# Fitting a minibinder to a Pseudomonas DUF3077 protein

The surface this binder covers is almost entirely helical. It belongs to a DUF3077 domain-containing protein from Pseudomonas, and it offers a strip of valine, alanine and isoleucine side chains bordered by polar and charged groups. The 90-residue binder meets it mainly with its second and third helices and the loop between them.

Target sequence: MTKKLVPDPPTSSPVPIAAHDLNHFEMQLNQVYDVLRCATAIAYECADNLQGQPRDLAMGSMHLIGHARKMVHELLDQLQPVVPDTDGLAN

Starting binder: DSNKTIRLGGIEITLDEAKKLKKDAIELFKKAVDAGNVYLAIIAIAMAAIGQLALIALNSGMTEITLKNPETAEKFRKLYKKFLKIVESQ

Modelled complex:
């Protein structure tokens, strides 16, 4: 196992995933992220118009959904293509 | 009871529909977990949260939740319609 030289710094061991599968998985995660963004926006507007215990419940929901969004964002950041892409020098 | 409505992102949702949304979303979540479908499980739990928020708002006398970002409102409307189709196909 063993003689893998990975000079890239902060990433733990990258998982080798084919580019097609990575792109498909990334699309699914972006859809999940969008769903959670909708839920967060609903929770925020709900709480903004409430007082007392119902507001606290809506605020709690917003914070929990925000935590889930952060976890999804971190997963998306960990998914890196193995094949380098051209940045493109388009003019 | 079932006379109450809330307009959420441009969609009219009755109290009974919000109750059904939450119930159906929780049932779909359980099925998704049993099937190992993480993607569907997360969508289902997010929809359950939205159902619960609609219930909180309705029971508190609100008649509208305005999603100020139009792109977010459109995404929610598409998500809601897709979710209803998924649940009906169960």
């Amino acid at each position: 196992m063993t003689k893998k030289l990975v000079p890239d710094p902060p990433t733990s061991s990258p998982v080798p995933i084919a580019a097609h599968d990575l792109n498909h998985f990334e699309m699914q995660l972006n859809q999940v992220y969008d769903v959670l963004r909708c839920a967060t926006a609903i929770a925020y507007e709900c709480a903004d118009n409430l007082q007392g215990q119902p507001r606290d419940l809506a605020m709690g929901s917003m914070h929990l959904i925000g935590h889930a969004r952060k976890m999804v964002h971190e997963l998306l950041d960990q998914l890196q293509p193995v094949v380098p892409d051209t940045d493109g020098l388009a003019n | 009871d079932s006379n109450k409505t809330i307009r959420l992102g441009g969609i009219e949702i009755t109290l009974d529909e919000a109750k059904k949304l939450k119930k159906d979303a929780i049932e779909l979540f359980k099925k998704a977990v049993d099937a190992g479908n993480v993607y569907l499980a997360i969508i289902a739990i997010a929809m359950a949260a939205i159902g619960q928020l609609a219930l909180i708002a309705l029971n508190s006398g609100m008649t509208e939740i305005t999603l100020k970002n139009p792109e977010t409102a459109e995404k929610f409307r598409k998500l809601y319609k897709k979710f209803l189709k998924i649940v009906e196909s169960q």

All structures and binding outcomes here are computed predictions, and none comes from an experiment. Each candidate is compared with the working design, meaning the best binder up to that point. Target residues are always labelled as such, and all others belong to the binder.

## 1. p.Leu67His

Is the p.Leu67His candidate predicted to bind worse than the starting design?

Result: Yes, far worse. Loop residue Leu67 rests against target Ala41 and Ile42, and with histidine there the binder has no reliable placement. A polar ring may suit that nonpolar patch poorly.

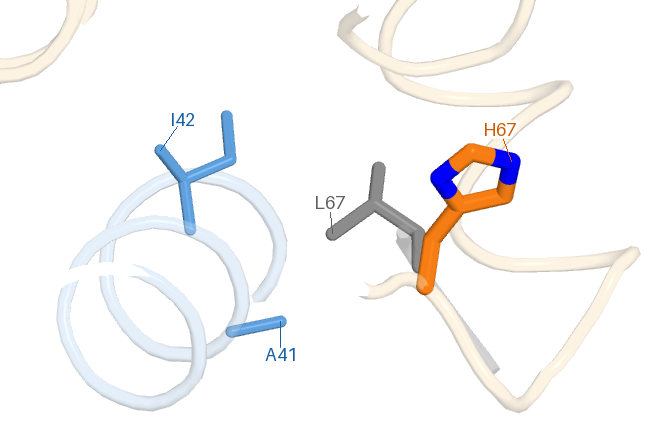
The p.Leu67His edit beside target Ala41 and Ile42, with the old side chain gray, the new one orange and target residues blue. Only one of the repeated predictions is pictured each time, with dashes for its possible hydrogen bonds; the text goes by what most predictions agree on, which may be fewer bonds.

## 2. p.Asp24Glu/p.Ala46Tyr

Is predicted binding better after p.Asp24Glu/p.Ala46Tyr, or not?

Result: It is much worse. Asp24, in the first helix, makes no lasting target contact, while Ala46, in the second, sits against target Val35. No dependable complex emerges. Crowding by the large tyrosine is a plausible cause, although neither edit is tested alone.

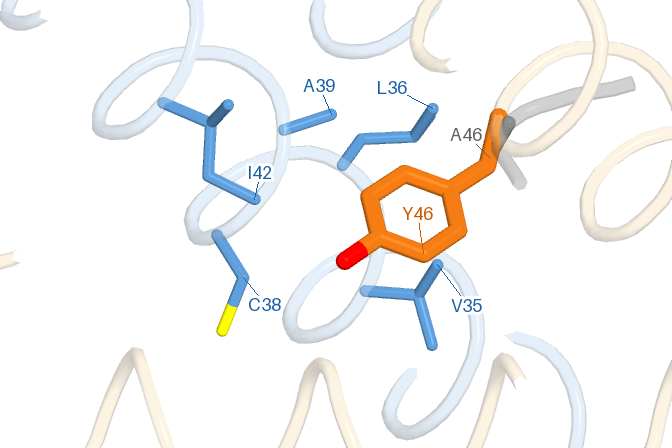
The p.Ala46Tyr edit with target Val35, Leu36 and Ala39.

## 3. p.Met62Leu/p.Lys75His

With p.Met62Leu/p.Lys75His, is the binder expected to become less sticky toward the target?

Result: No, about equally sticky. In the loop, Leu62 keeps methionine's contacts with target Asn49 and Leu50. In the third helix, Lys75 forms a salt bridge with target Asp34 but lies near the positive target Arg37, whereas His75 only grazes target Asp34 and Cys38. Losing an attraction and a repulsion together may roughly balance out. Neither edit is kept.

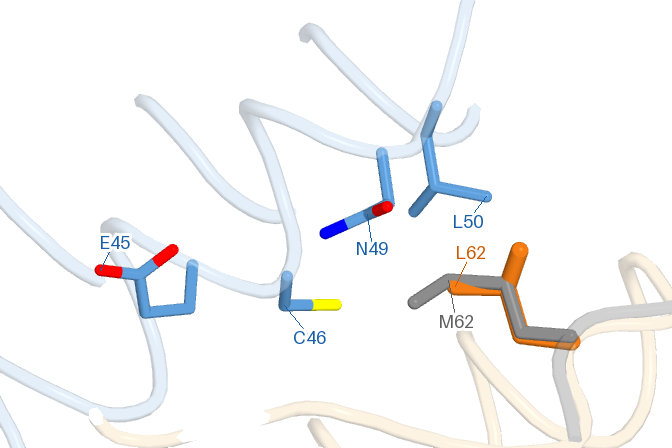
The p.Met62Leu edit near target Asn49 and Leu50.

## 4. p.Met62Asn

Does p.Met62Asn give worse predicted binding than the working design?

Result: Yes, worse. Methionine's contacts with target Asn49 and Leu50 give way to an uncertain binding arrangement. Since leucine is tolerated in the previous candidate, this position seems to need a nonpolar side chain.

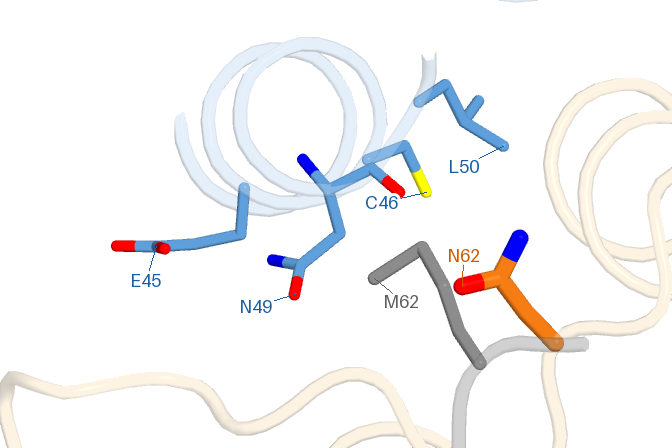
The p.Met62Asn edit with target Cys46, Asn49 and Leu50.

## 5. p.Ile42Thr/p.Leu53Glu

Does modelled binding improve after p.Ile42Thr/p.Leu53Glu, or not?

Result: It gets worse. On the second helix, the binder's Ile42 touches target Val32, and Leu53 nestles among target Ile42, Ala43 and Ala58. The candidate cannot be placed with confidence. Both edits bring polar groups to greasy sites, so either could be responsible.

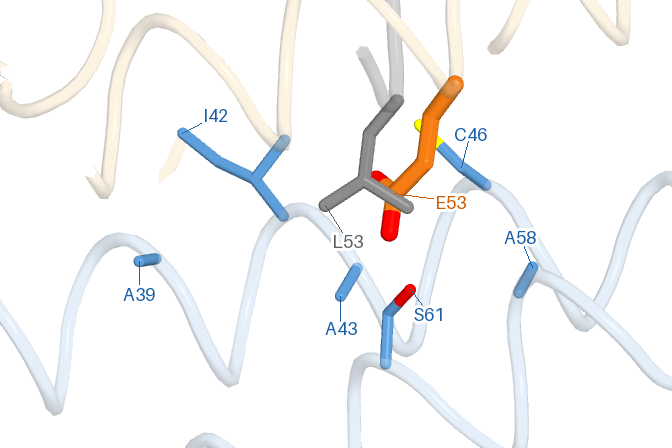
The p.Leu53Glu edit among target Ile42, Ala43 and Ala58.

## 6. p.Leu53Asp/p.Ile65Thr

Would p.Leu53Asp/p.Ile65Thr make the binder less sticky in the prediction?

Result: Yes, less sticky. Aspartate puts a charge in Leu53's nonpolar niche, while threonine replaces the loop's Ile65, which lies against target Ile42 and Glu45. Again no clear arrangement results. Burying a charge is probably costly, but the two effects cannot be separated.

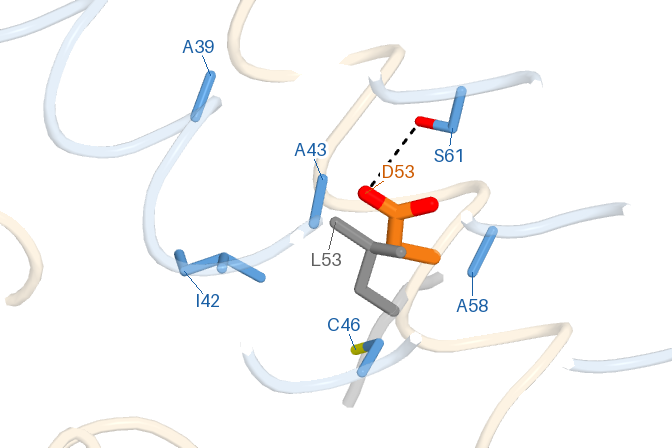
The p.Leu53Asp edit facing target Ile42, Ala43 and Ala58.

## 7. p.Ile56Arg/p.Lys75Val

Is the p.Ile56Arg/p.Lys75Val candidate computed to bind worse than the working design?

Result: Yes, by a wide margin. The edits replace Ile56, a second-helix contact with target Pro54, and the lysine paired with target Asp34, leaving the binder's position unresolved. Candidate 3 tolerates losing that salt bridge, which casts suspicion on the charged Arg56, though valine could also unsettle the third helix.

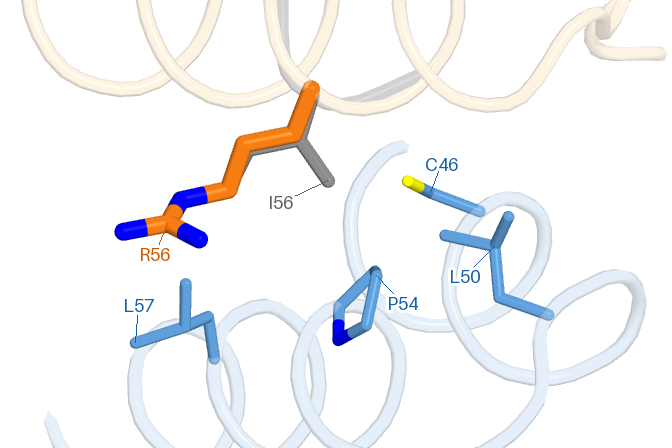
The p.Ile56Arg edit near target Leu50, Pro54 and Leu57.

## 8. p.Leu79Tyr

Is binding expected to be better after p.Leu79Tyr, or not?

Result: Better, yes. Leu79, on the third helix, touches target Val35. Tyrosine preserves that contact, leans on target Asp34 and forms a hydrogen bond with it. A ring tipped with a hydroxyl seems well matched to this boundary between greasy and charged surface. The working design now carries Tyr79.

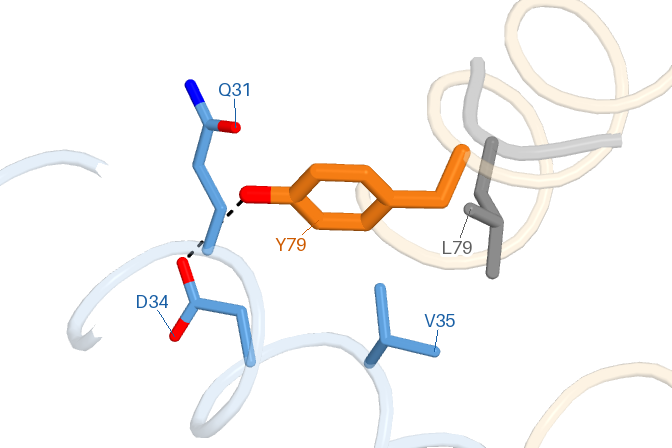
The p.Leu79Tyr edit with target Gln31, Asp34 and Val35.

## 9. p.Leu67Arg

With p.Leu67Arg, does the modelled binder lose stickiness?

Result: No, it stays about as sticky. Arginine gives up leucine's contacts with target Ala41 and Ile42 and merely brushes target Glu45. Elsewhere, Thr72 and Phe76 lose target Cys38, while the binder's Ile42 gains target Val72 and Met62 gains target Cys46. Such shifts may compensate, but they do not explain why histidine fares so differently in the earlier design. Leu67 stays.

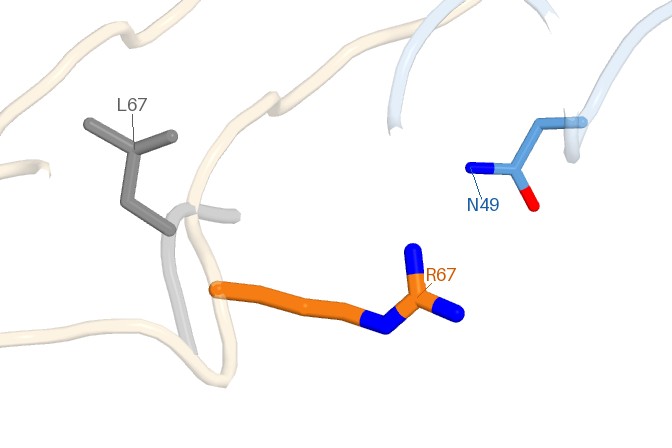
The p.Leu67Arg edit with target Asn49, the old binder overlaid on the new pose.

## 10. p.Ile45Phe/p.Met47Phe

Is p.Ile45Phe/p.Met47Phe worse at binding than the working design, as predicted?

Result: No, it is better. On the second helix, Ile45 has no consistent partner and Met47 scarcely reaches target Val35. Phe45 now meets target Leu36 and Ile65, and Phe47 settles against target Val35. The larger rings probably fill spare nonpolar space, though their separate contributions are unknown. Both are carried forward.

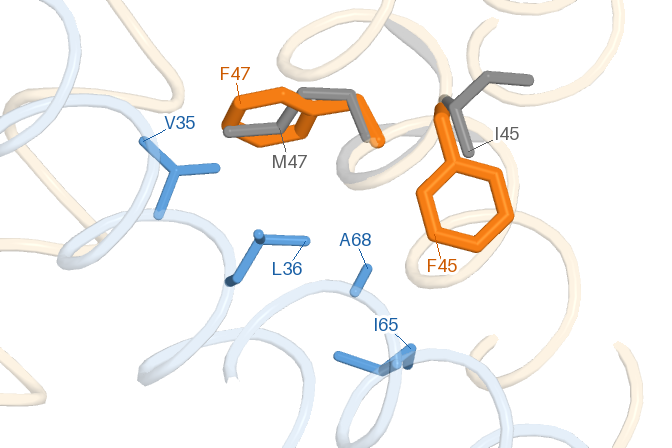
The p.Ile45Phe/p.Met47Phe edits with target Val35, Leu36, Ile65 and Ala68.

## 11. p.Ile43Leu

Does p.Ile43Leu improve computed binding, or not?

Result: It does. Both side chains contact target Val32 and Val35 from the second helix, so the gains appear elsewhere: Val38 reaches target Phe25, Ala46 reaches target Leu36, and Leu53 reaches target Ser61. Leucine branches farther from the backbone and favors helices, which may let this whole helix seat more closely. Leu43 joins the working design.

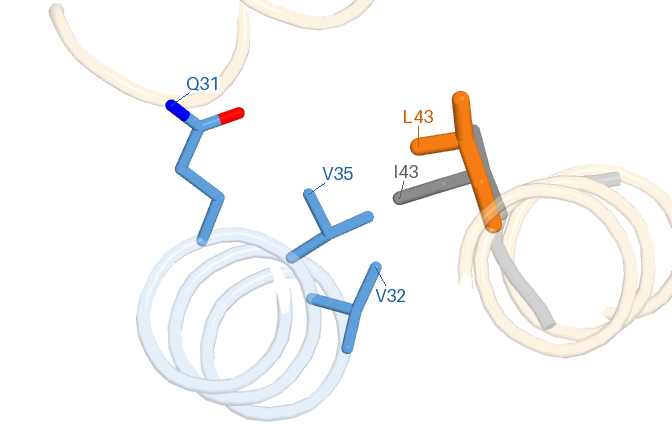
The p.Ile43Leu edit beside target Gln31, Val32 and Val35.

## 12. p.Ile42Glu/p.Leu43Ser

Is the binder predicted to become less sticky with p.Ile42Glu/p.Leu43Ser?

Result: Yes, less sticky. Glu42 retains isoleucine's contacts with target Val32 and Val72 but loses target Leu36. Ser43 loses target Val35 and hardly meets target Val32, and the hydrogen bond from Tyr39 to target Gln31 disappears. Together the polar replacements probably cover this greasy stretch less well.

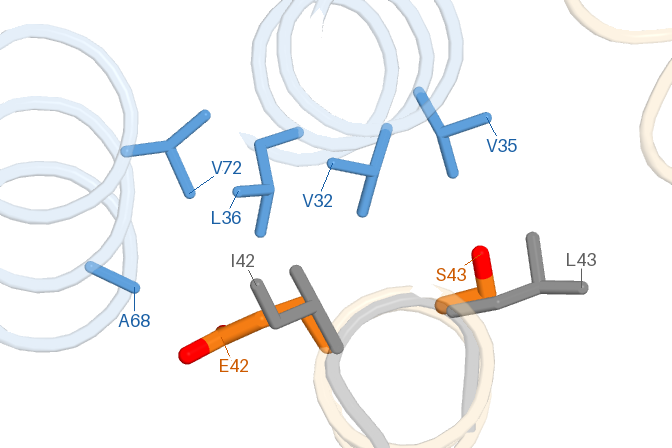
The p.Ile42Glu/p.Leu43Ser edits with target Val32, Val35, Leu36 and Val72.

## 13. p.Ile42Leu/p.Leu43Tyr

Is p.Ile42Leu/p.Leu43Tyr expected to bind worse than the working design?

Result: No, they are comparable. Leu42 holds target Val32 and Val72 but loses target Leu36, while Tyr43 keeps only target Val35. Val38 parts from target Phe25, and Thr72 gains a hydrogen bond to target Arg37. Set beside candidate 12, this suggests that nonpolar bulk matters across the pair, with some freedom in shape. The working design is unchanged.

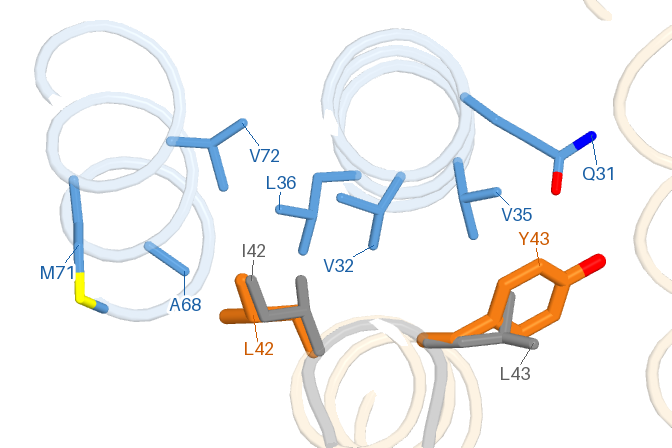
The p.Ile42Leu/p.Leu43Tyr edits near target Val32, Val35, Leu36 and Val72.

## 14. p.Tyr39Leu/p.Phe47Met

Is modelled binding better after p.Tyr39Leu/p.Phe47Met, or not?

Result: No, it is worse. Early in the second helix, Tyr39 lies against target Gln28 and Val32 and hydrogen-bonds to target Gln31. Leu39 lacks that bond and instead contacts target Phe25, Gln28 and Leu29. Met47 only skims target Val35, where phenylalanine makes full contact. Either loss could account for the decline.

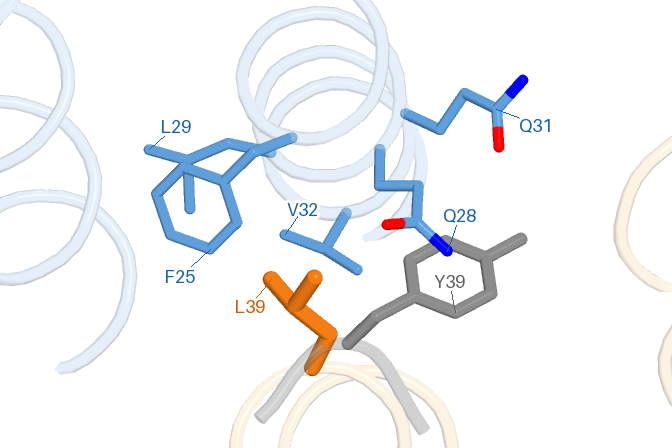
The p.Tyr39Leu edit among target Phe25, Gln28, Leu29 and Gln31.

## 15. p.Ile50Trp/p.Lys75Asn

With p.Ile50Trp/p.Lys75Asn, does predicted stickiness fall?

Result: No, it is about the same. On the second helix, Ile50 touches target Ala39 and Ile42, and tryptophan keeps only the latter. Asn75 gives up the salt bridge to target Asp34 but also removes the like charge near target Arg37, which now hydrogen-bonds to Thr72. Gains and losses appear to cancel, and neither edit is adopted.

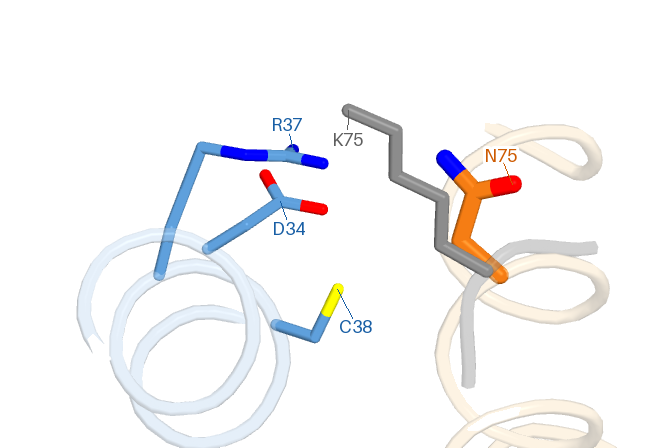
The p.Lys75Asn edit with target Asp34, Arg37 and Cys38.

## 16. p.Tyr39Asn/p.Met62Glu

Is computed binding worse for p.Tyr39Asn/p.Met62Glu than for the working design?

Result: Yes, worse. Asn39 forms hydrogen bonds to target Gln28 and the backbone of target Phe25, but abandons target Gln31 and Val32. Glu62 loses target Asn49 and sets a charge against target Leu50. The new hydrogen bonds apparently do not repay the combined cost.

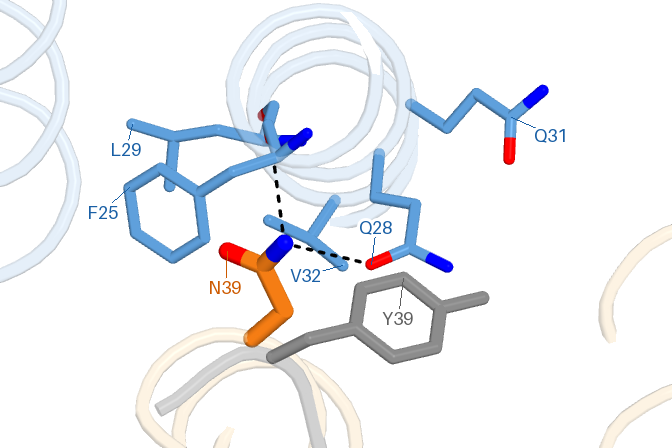
The p.Tyr39Asn edit near target Phe25, Gln28, Gln31 and Val32.

## 17. p.Leu53Phe/p.Tyr79Leu

Is predicted binding better after p.Leu53Phe/p.Tyr79Leu, or not?

Result: It is far worse. Phe53 keeps target Ile42, Ala43 and Ser61 but trades target Cys46 and Ala58 for target Ile65. Along the same helix, Phe45 and Ala46 both lose target Leu36, so the ring may be wedging the helix away. Leu79 also forfeits the hydrogen bond to target Asp34, undoing a favorable edit, so phenylalanine cannot take all the blame.

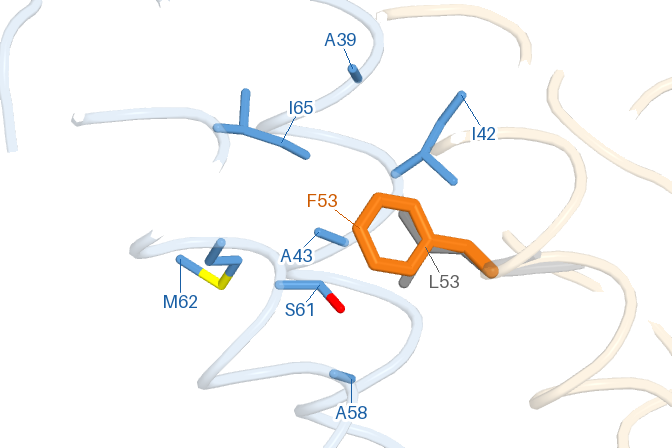
The p.Leu53Phe edit with target Ile42, Ala43, Ala58, Ser61 and Ile65.

## What this target wants from a binder

The best design overall is candidate 11, which carries p.Ile43Leu/p.Ile45Phe/p.Met47Phe/p.Leu79Tyr and is predicted to bind far better than the start, with a confidently modelled interface.

Final binder: DSNKTIRLGGIEITLDEAKKLKKDAIELFKKAVDAGNVYLAILAFAFAAIGQLALIALNSGMTEITLKNPETAEKFRKYYKKFLKIVESQ

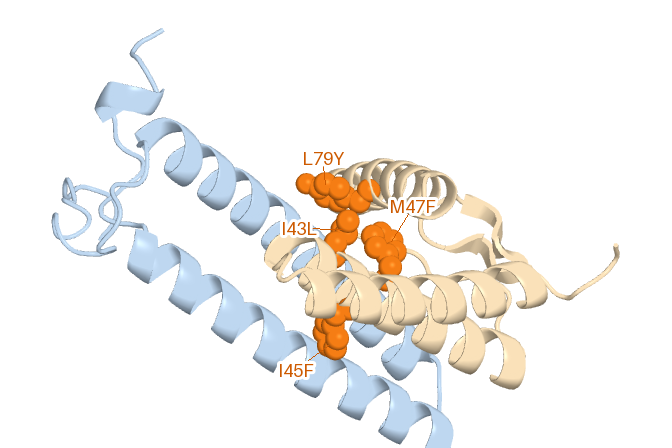
The whole final complex, with the target pale blue, the binder pale orange and side chains that differ from the start as orange spheres.

The predictions favor a nonpolar face on the second helix, sized to the surface beneath it. Ile42 and Leu43 cover target Val32, the phenylalanines at 45 and 47 reach target Leu36 and Val35, and a small Ala46 sits between them. Ile50, Leu53 and Ile56 continue the strip. In the loop, methionine or leucine suits position 62, and Leu67 covers target Ala41 and Ile42.

At the polar border, the predictions favor tyrosine at 79 and probably at 39, each combining packing with a hydrogen bond. The Lys75 salt bridge appears replaceable.

The clearest things to avoid are histidine at 67 and asparagine at 62. Paired edits also argue, less directly, against charge at 53 or 56, large rings at 46 or 53, and swapping the nonpolar bulk at 42 and 43 for charged or small polar side chains.